Scientist: The surface this nanobody covers is one face of a helix, the loop after it and a short strand, on a DegV family protein from a Clostridiaceae bacterium.

The target sequence is: MTRGTMDVIRKLSDKMPDNTKEAVINYIENTDTAIGVYNALKTKAPYLPIKLRKSGPVLAIHVGLGFVSVSYITE

The starting nanobody is: EVQLQASGGGLVQAGGSLRLSCAASRSYARFKYNGWYRQAPGKQRELVASIDYRGILNYPDSVKGRFAISRDNAENTVYLQMNSLKPEDTAVYYCNTISSTGKEFWGQGTQVTVSS

Here is the predicted structure of the unmutated complex.
């Protein structure tokens, strides 16, 4: 895993609010980074429900195929 | 829907080995992730092994070199080989997967007890 990928995984997983009830990991083609984020979140919060959600090609035009983000659900 | 069945737990002496199995109702070839977790009494559940769709493995330091995850797509089964078992490995072991649609599925636990 590259250093840049590890930095993205750390950045996304460190943003988790304390009162998080669920997380959705959004990606387009970058499944590797999405799984890396999943592992990092499960390490921090083993009971947190997590879904991986693949986004459609329209978003890819705007943000690029390497896009990964996390939506944290607090209530 | 994916159904997971974890099995292979039992009582073993320290230094011994066990192999856990996690059989799925569907082929693992299409899954993004398979993991094994454990929970000892009074402790939080923790990851002990995972394998992703590319075959990339992940282990915490506490089991690295002693535990090995593998999968058999023909049998729709993911395994956890546990060697050099210690009393602190005593826990209920759970398997999970992330399906092709991105949803998590969990099996019921199987008890592993390591006597001194």
């Amino acid at each position: 895993m590259t250093r840049g990928t590890m930095d993205v995984i750390r950045k996304l997983s460190d943003k988790m609010p304390d009162n998080t009830k669920e997380a959705v990991i959004n990606y387009i083609e970058n499944t590797d980074t999405a799984i890396g984020v999943y592992n990092a979140l499960k390490t921090k919060a083993p009971y947190l429900p997590i879904k991986l959600r693949k986004s459609g090609p329209v978003l890819a035009i705007h943000v690029g195929l390497g896009f990964v983000s996390v939506s944290y659900i607090t209530e | 829907e994916v159904q997971l069945q974890a099995s292979g737990g039992g009582l073993v002496q320290a230094g011994g080995s066990l192999r856990l199995s996690c059989a799925a109702s569907r082929s693992y070839a299409r899954f993004k992730y398979n993991g094994w977790y454990r929970q000892a009494p009074g402790k939080q559940r923790e990851l002990v092994a995972s394998i992703d769709y590319r075959g990339i493995l992940n282990y915490p330091d506490s089991v690295k070199g002693r535990f090995a995850i593998s999968r058999d797509n023909a049998e729709n089964t993911v395994y956890l080989q546990m060697n050099s078992l210690k009393p602190e490995d005593t826990a209920v072991y759970y398997c999970n997967t992330i399906s092709s649609t991105g949803k998590e599925f969990w099996g019921q636990g199987t008890q592993v007890t390591v006597s001194s």

Colleague: Every structure and binding outcome here comes from computation, not experiment. Numbering runs sequentially along each chain rather than following an antibody scheme. Each candidate is compared with the parent sequence, meaning the best design so far.

Scientist: What does Y33R do?

Colleague: The binder's Tyr33, in CDR1, rests against Ile35 and Tyr38 on the target helix. With arginine, the modelled interface deteriorates. No reliable pose emerges, but a flexible, charged side chain plausibly suits this largely hydrophobic patch poorly.

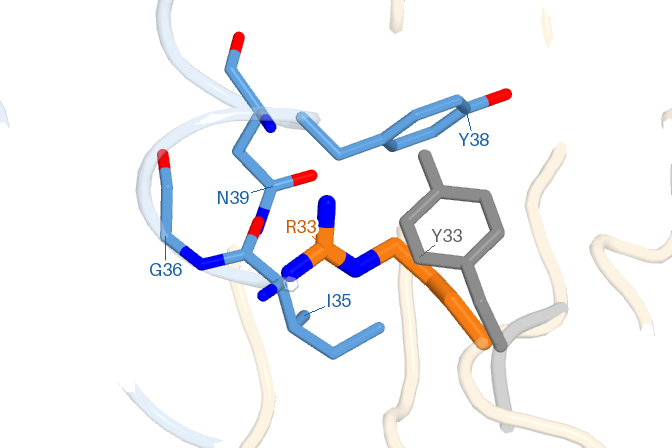
Y33R overlaid on the parent pose, with the old side chain gray, the new one orange, and target Ile35, Gly36, Tyr38 and Asn39 blue. In every panel, a dashed line is a polar contact in that particular model; the text counts only contacts that most of the models share.

Scientist: And S50V, in CDR2?

Colleague: Ser50 only grazes the target's Asn39. Valine is predicted to be harmful. The binder's placement becomes uncertain, and such a faint original contact does not explain why.

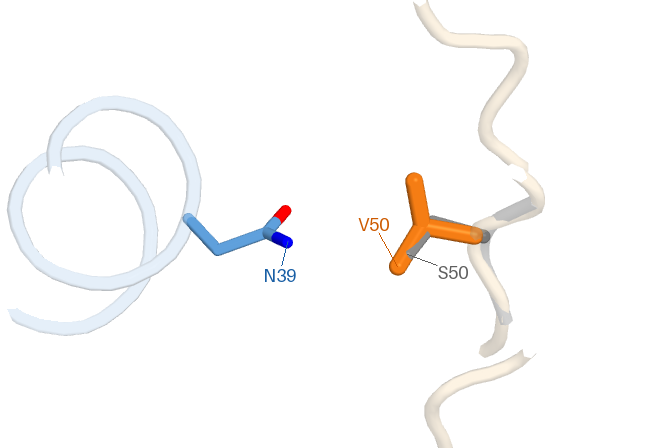
S50V overlaid on the parent pose, beside target Asn39.

Scientist: How about R54L?

Colleague: Arg54, also in CDR2, lies against the target's Asp32 and forms a salt bridge with it. Predicted affinity decreases, with no dependable pose. Leucine may be a poor neighbour for a carboxylate, offering neither charge nor hydrogen bonding.

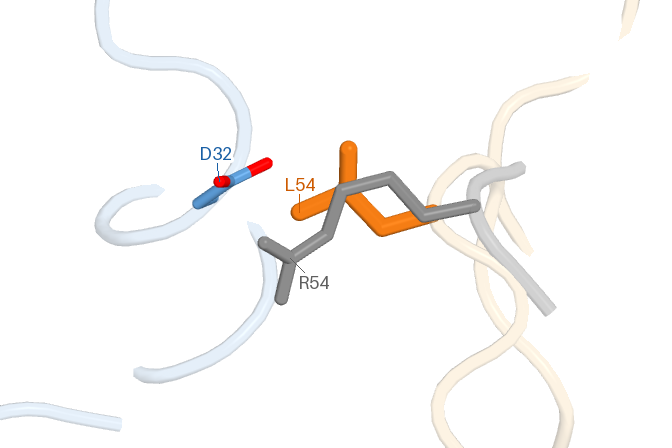
R54L overlaid on the parent pose, beside target Asp32.

Scientist: What happens with Y33T?

Colleague: This removes the ring that covers target Ile35 and Tyr38, and the predicted effect is negative. There is no trustworthy pose to inspect, though a short, branched threonine may reach the helix poorly.

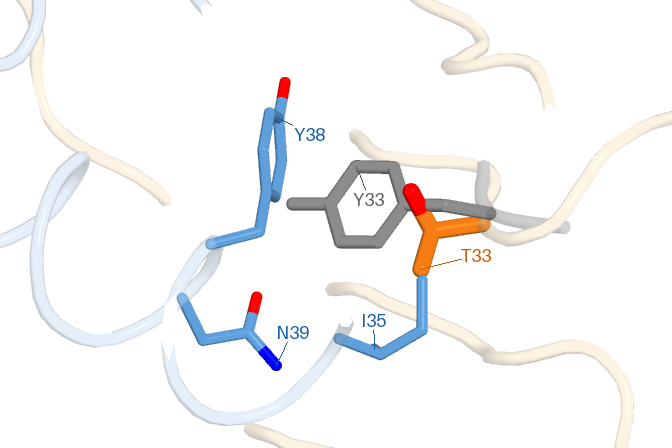
Y33T on the parent pose, with target Ile35, Tyr38 and Asn39.

Scientist: What about the pair S50W/N96Q?

Colleague: Ser50 brushes target Asn39, while Asn96 in CDR3 hydrogen-bonds to target Tyr38. Together the mutations are predicted to diminish binding, and the complex is left poorly defined. Both enlarge a side chain, so crowding is possible, but neither can be singled out.

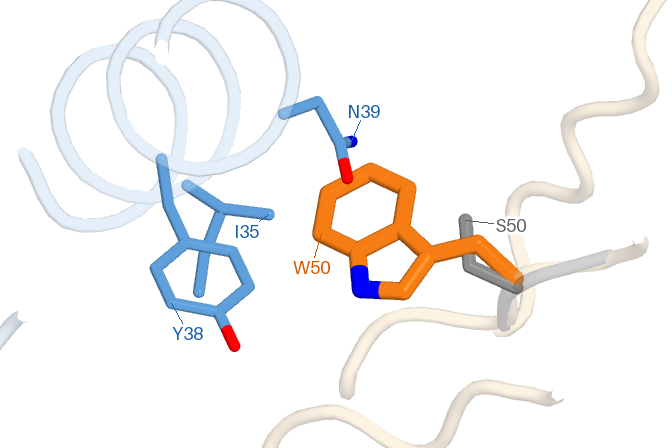
S50W on the parent pose, with target Ile35, Tyr38 and Asn39.

Scientist: And N96Y alone?

Colleague: It replaces the amide bonded to target Tyr38 with a large ring. The modelled interface deteriorates. No convincing pose results, and I suspect the space beside that target tyrosine suits a small polar group.

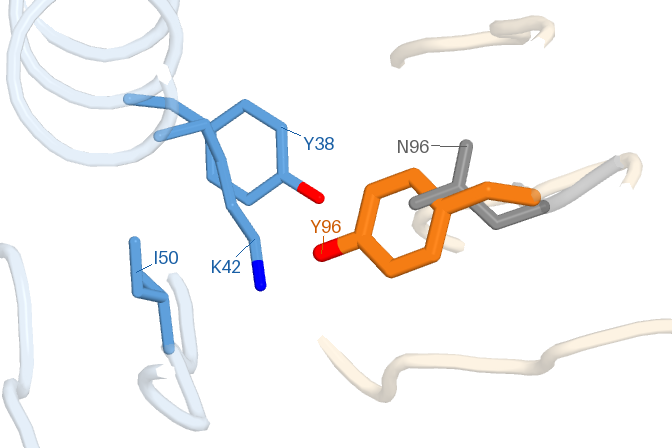
N96Y on the parent pose, with target Tyr38, Lys42 and Ile50.

Scientist: How does R54S fare?

Colleague: It gives up the salt bridge to target Asp32. The mutation is predicted to be harmless, with no real gain, so the parent sequence stays. Ser54 just skims target Met1, and the pose shifts. The binder's Lys32 now pairs with Asp32 and touches Ile35, and its Tyr37 hydrogen-bonds to Tyr38, while contacts with target Tyr47 and Thr31 are lost. The substitute salt bridge may compensate for the original.

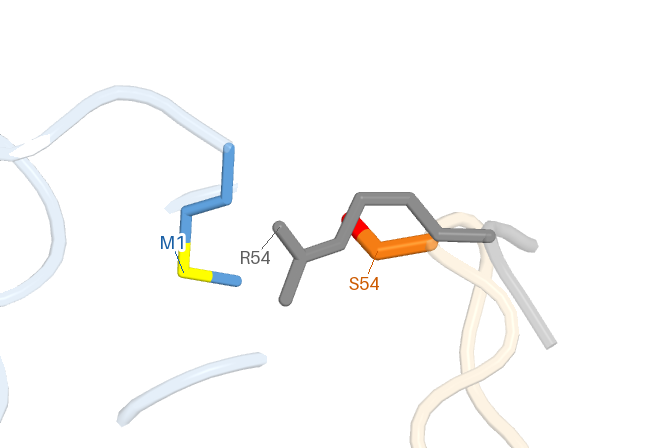
R54S near target Met1, with the old binder overlaid on the new pose.

Scientist: What comes of Y33E/R54T?

Colleague: This candidate changes both the ring on target Ile35 and Tyr38 and the arginine paired with Asp32. Predicted affinity decreases, and no clear placement is found. Making the binder more negative near an aspartate could be unfavorable, though the two effects cannot be separated.

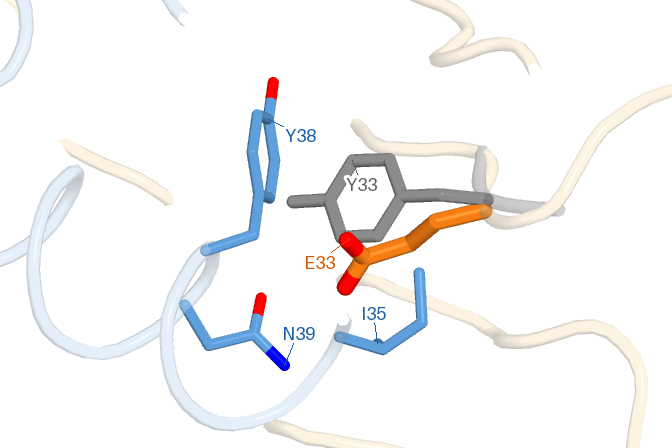
Y33E on the parent pose, with target Ile35, Tyr38 and Asn39.

Scientist: And Y33P?

Colleague: Again the tyrosine against target Ile35 and Tyr38 is replaced. Proline is predicted to be harmful, leaving the pose unresolved. It restricts the backbone and lacks an amide hydrogen, so it might distort CDR1.

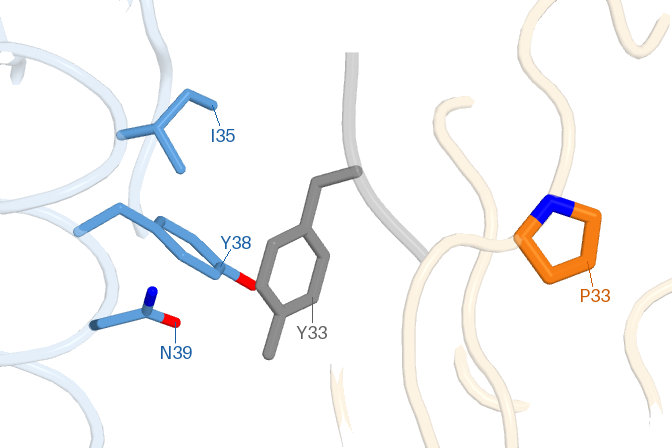
Y33P on the parent pose, with target Ile35, Tyr38 and Asn39.

Scientist: What does I98L do?

Colleague: Ile98, in CDR3, touches Tyr38 on the target helix and Leu52 on the strand. The modelled interface improves greatly, and this candidate becomes the parent sequence. Leucine keeps the same partners, while the binder's Tyr33 gains contact with target Asn39. Moving the branch point away from the backbone probably gives a better hydrophobic fit, although the contacts alone do not explain so large a gain.

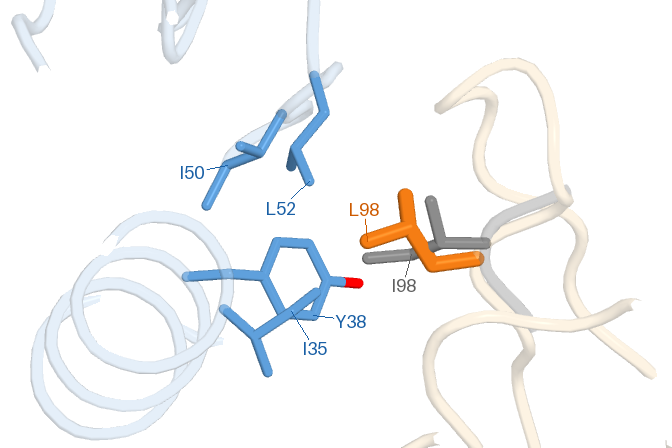
I98L with target Ile35, Tyr38, Ile50 and Leu52.

Scientist: How about Y53L/L98Y?

Colleague: Tyr53, in CDR2, leans on target Thr31 and hydrogen-bonds to Asp32, and Leu98 sits against target Tyr38 and Leu52. The predicted effect is strongly negative, with no credible pose. A lost hydrogen bond and an oversized ring between helix and strand could both contribute.

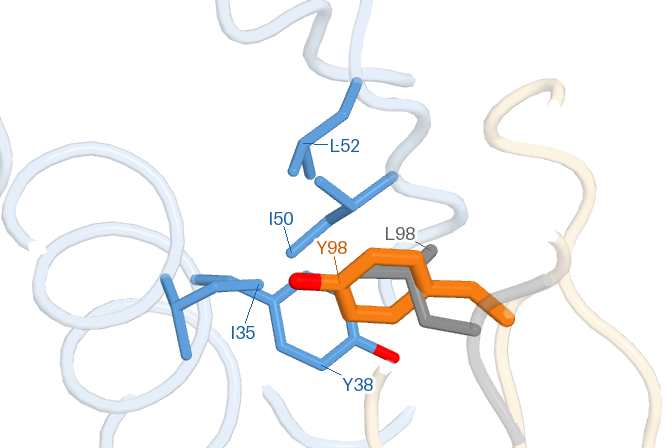
L98Y on the parent pose, with target Ile35, Tyr38, Ile50 and Leu52.

Scientist: What about Y53N?

Colleague: It replaces that same tyrosine at target Thr31 and Asp32. Predicted affinity is essentially unchanged, and the parent sequence is kept. Asn53 still hydrogen-bonds to Asp32, while the binder's Arg30 takes up contact with Thr31 and, along with its Phe31, reaches target Tyr27. The ring seems dispensable when the polar contact survives and CDR1 helps.

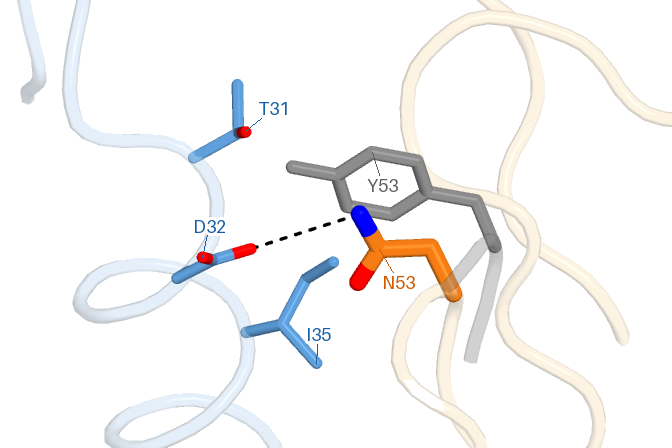
Y53N with target Thr31, Asp32 and Ile35.

Scientist: And Y53L by itself?

Colleague: The tyrosine's contacts with target Thr31 and Asp32 are again at stake. This mutation is predicted to diminish binding. Leu53 finds no lasting partner, and the binder's Tyr37 leaves target Pro46, although its Tyr33 gains a hydrogen bond to Asn39. Comparison with asparagine suggests that bonding to Asp32 matters. The drop is smaller than with Y53L/L98Y, which implies that L98Y adds harm in that pair.

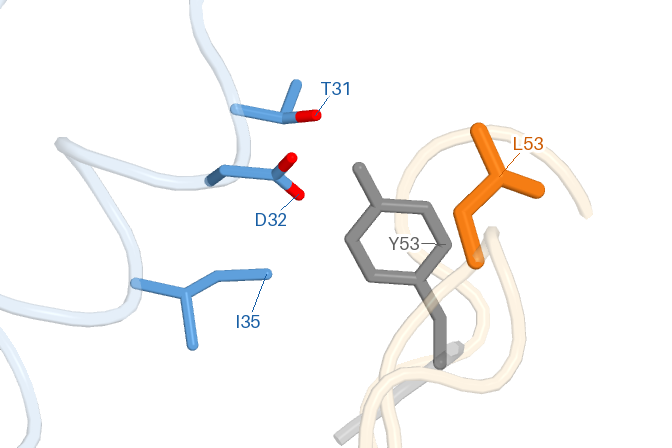
Y53L with target Thr31, Asp32 and Ile35.

Scientist: What happens with G102E?

Colleague: Gly102, in CDR3, makes a backbone-to-backbone hydrogen bond with target Leu52. With glutamate, the modelled interface deteriorates. Glu102 touches Leu52 and hydrogen-bonds to target Tyr27, and the helix gains some contacts. However, the backbone bond disappears, and the binder's Glu104 loses its hold on target Ile50. Glycine probably lets CDR3 lie close along the strand, which the added contacts cannot make up for.

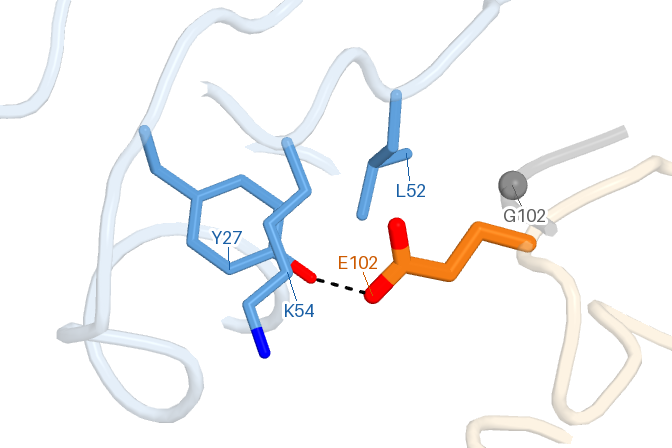
G102E with target Tyr27, Leu52 and Lys54.

Scientist: How does K32Y/E104M fare?

Colleague: Lys32, in CDR1, lies against target Ile35. Glu104, in CDR3, forms a salt bridge with target Lys42, and both touches and hydrogen-bonds to Tyr38 and Ile50, bonding to the latter's backbone. Predicted affinity decreases sharply, without a reliable pose. Methionine cannot reproduce that polar network, which is a likely cause, but the new tyrosine may share the blame.

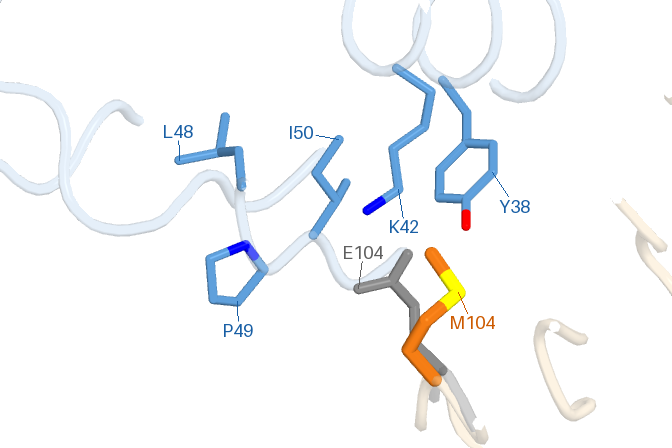
E104M on the parent pose, with target Tyr38, Lys42, Leu48, Pro49 and Ile50.

Scientist: And K32L?

Colleague: Here only the lysine against target Ile35 changes. Leucine is predicted to boost binding, and it joins Leu98 in the parent sequence. It keeps the Ile35 contact, and the binder's Tyr53 now touches that residue too. Leucine presumably supplies hydrophobic contact without bringing a charge to a nonpolar patch.

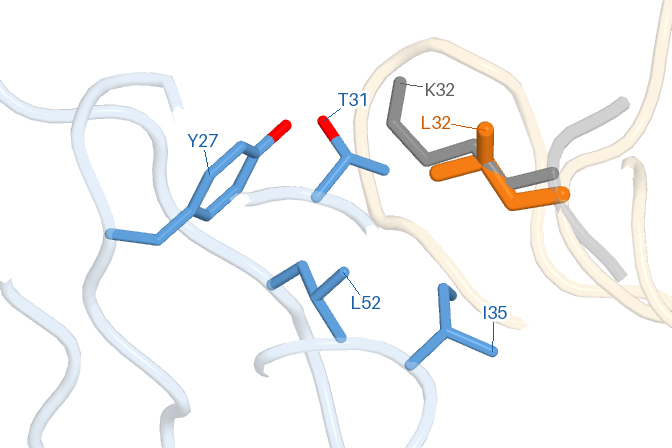
K32L with target Tyr27, Thr31, Ile35 and Leu52.

Scientist: What about Y33N/E104D?

Colleague: In this parent sequence, Tyr33 meets target Tyr38 and Asn39, while Glu104 links target Tyr38, Lys42 and Ile50. The pair is predicted to be very harmful. Asn33 touches Tyr38 and hydrogen-bonds to Asn39, and Asp104 retains Tyr38 and Lys42 but misses Ile50. The binder's Ser50 also loses a hydrogen bond to Asn39, and its Asp52 leaves Ile35. Aspartate, one carbon shorter than glutamate, may be unable to span helix and strand, though this candidate does not isolate it.

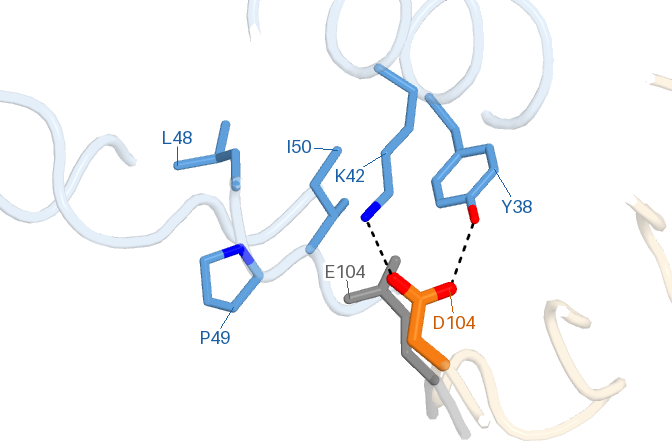
E104D with target Tyr38, Lys42, Leu48, Pro49 and Ile50.

Scientist: And Y33N/S50T?

Colleague: Tyr33 again starts against target Tyr38 and Asn39, with Ser50 hydrogen-bonded to Asn39. The predicted effect is positive, and both mutations enter the parent sequence. Asn33 contacts Ile35 and Tyr38 and hydrogen-bonds to Asn39, while Thr50 nestles against Asn39. They may fit the helix in complementary ways, so neither gets sole credit. Asn33 working here also points suspicion toward Asp104 in the previous candidate.

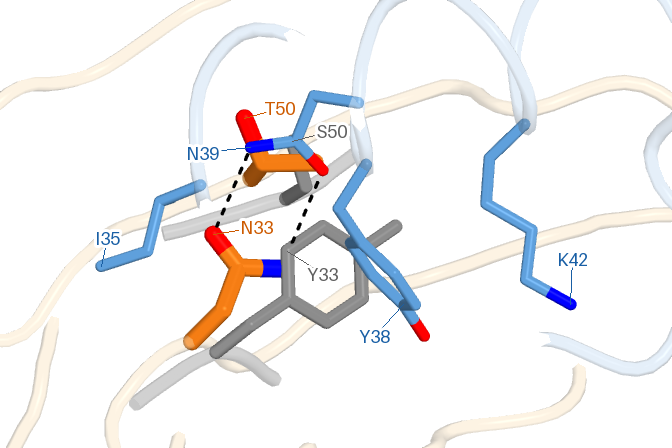
Y33N/S50T with target Ile35, Tyr38, Asn39 and Lys42.

Scientist: What does R54Y/E104F do?

Colleague: It replaces the salt-bridge partners of target Asp32 and Lys42, including the glutamate that also holds Tyr38 and Ile50. The modelled interface deteriorates severely. Tyr54 hydrogen-bonds to Asp32, and Phe104 lies against target Tyr38 and Leu52 with none of the old polar bonds. The pose shifts: binder Glu46 reaches target Pro46 and Tyr47, binder Tyr37 trades Lys42 and Pro46 for a bond to Tyr38, and binder Asn33 leaves Tyr38. Losing the glutamate network is a plausible cause, but R54Y may contribute.

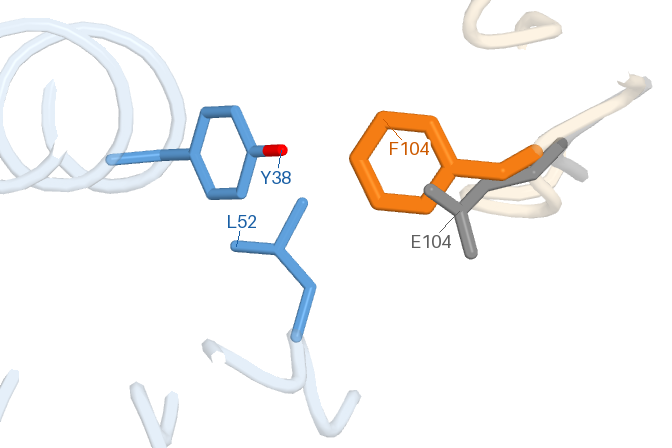
E104F with target Tyr38 and Leu52, and the old binder overlaid on the new pose.

Scientist: Which design comes out best overall?

Colleague: The one carrying K32L/Y33N/S50T/I98L. Its modelled interface improves greatly on the start and is predicted with confidence.

Its sequence is: EVQLQASGGGLVQAGGSLRLSCAASRSYARFLNNGWYRQAPGKQRELVATIDYRGILNYPDSVKGRFAISRDNAENTVYLQMNSLKPEDTAVYYCNTLSSTGKEFWGQGTQVTVSS

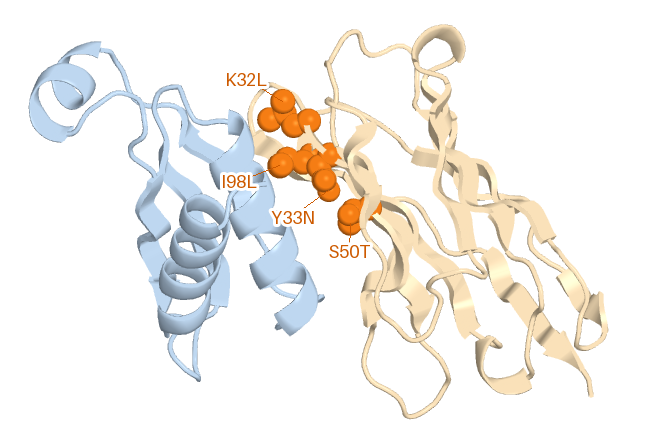
The whole final complex, with the target pale blue, the binder pale orange and side chains that differ from the start as orange spheres.

Scientist: So what does this target want from a binder?

Colleague: The predictions favor hydrophobic contact bordered by well-placed polar groups. They prefer leucine at binder position 98, against target Tyr38 and Leu52, and at position 32, against target Ile35. The binder's Asn33 and Thr50 work as a pair around target Asn39, and its Asn96 supplies a compact hydrogen-bonding partner for Tyr38.

Along the strand, they favor binder Gly102 for backbone pairing and Glu104 for linking target Tyr38, Lys42 and Ile50, although Glu104 is only ever changed alongside another residue. Near target Asp32, they favor polar side chains: tyrosine or asparagine at 53, and arginine at 54, where serine is tolerated with a shifted pose. The binder's framework residues Tyr37, Gln39, Arg45 and Leu47 cover target Lys42, Pro46 and Tyr47, but their preferences are untested.

The predictions argue against leucine at 53 or 54, tyrosine at 96 and probably 98, glutamate at 102, valine at 50, and arginine, threonine or proline at 33. They also disfavor every candidate that replaces Glu104, even the one that keeps its charge.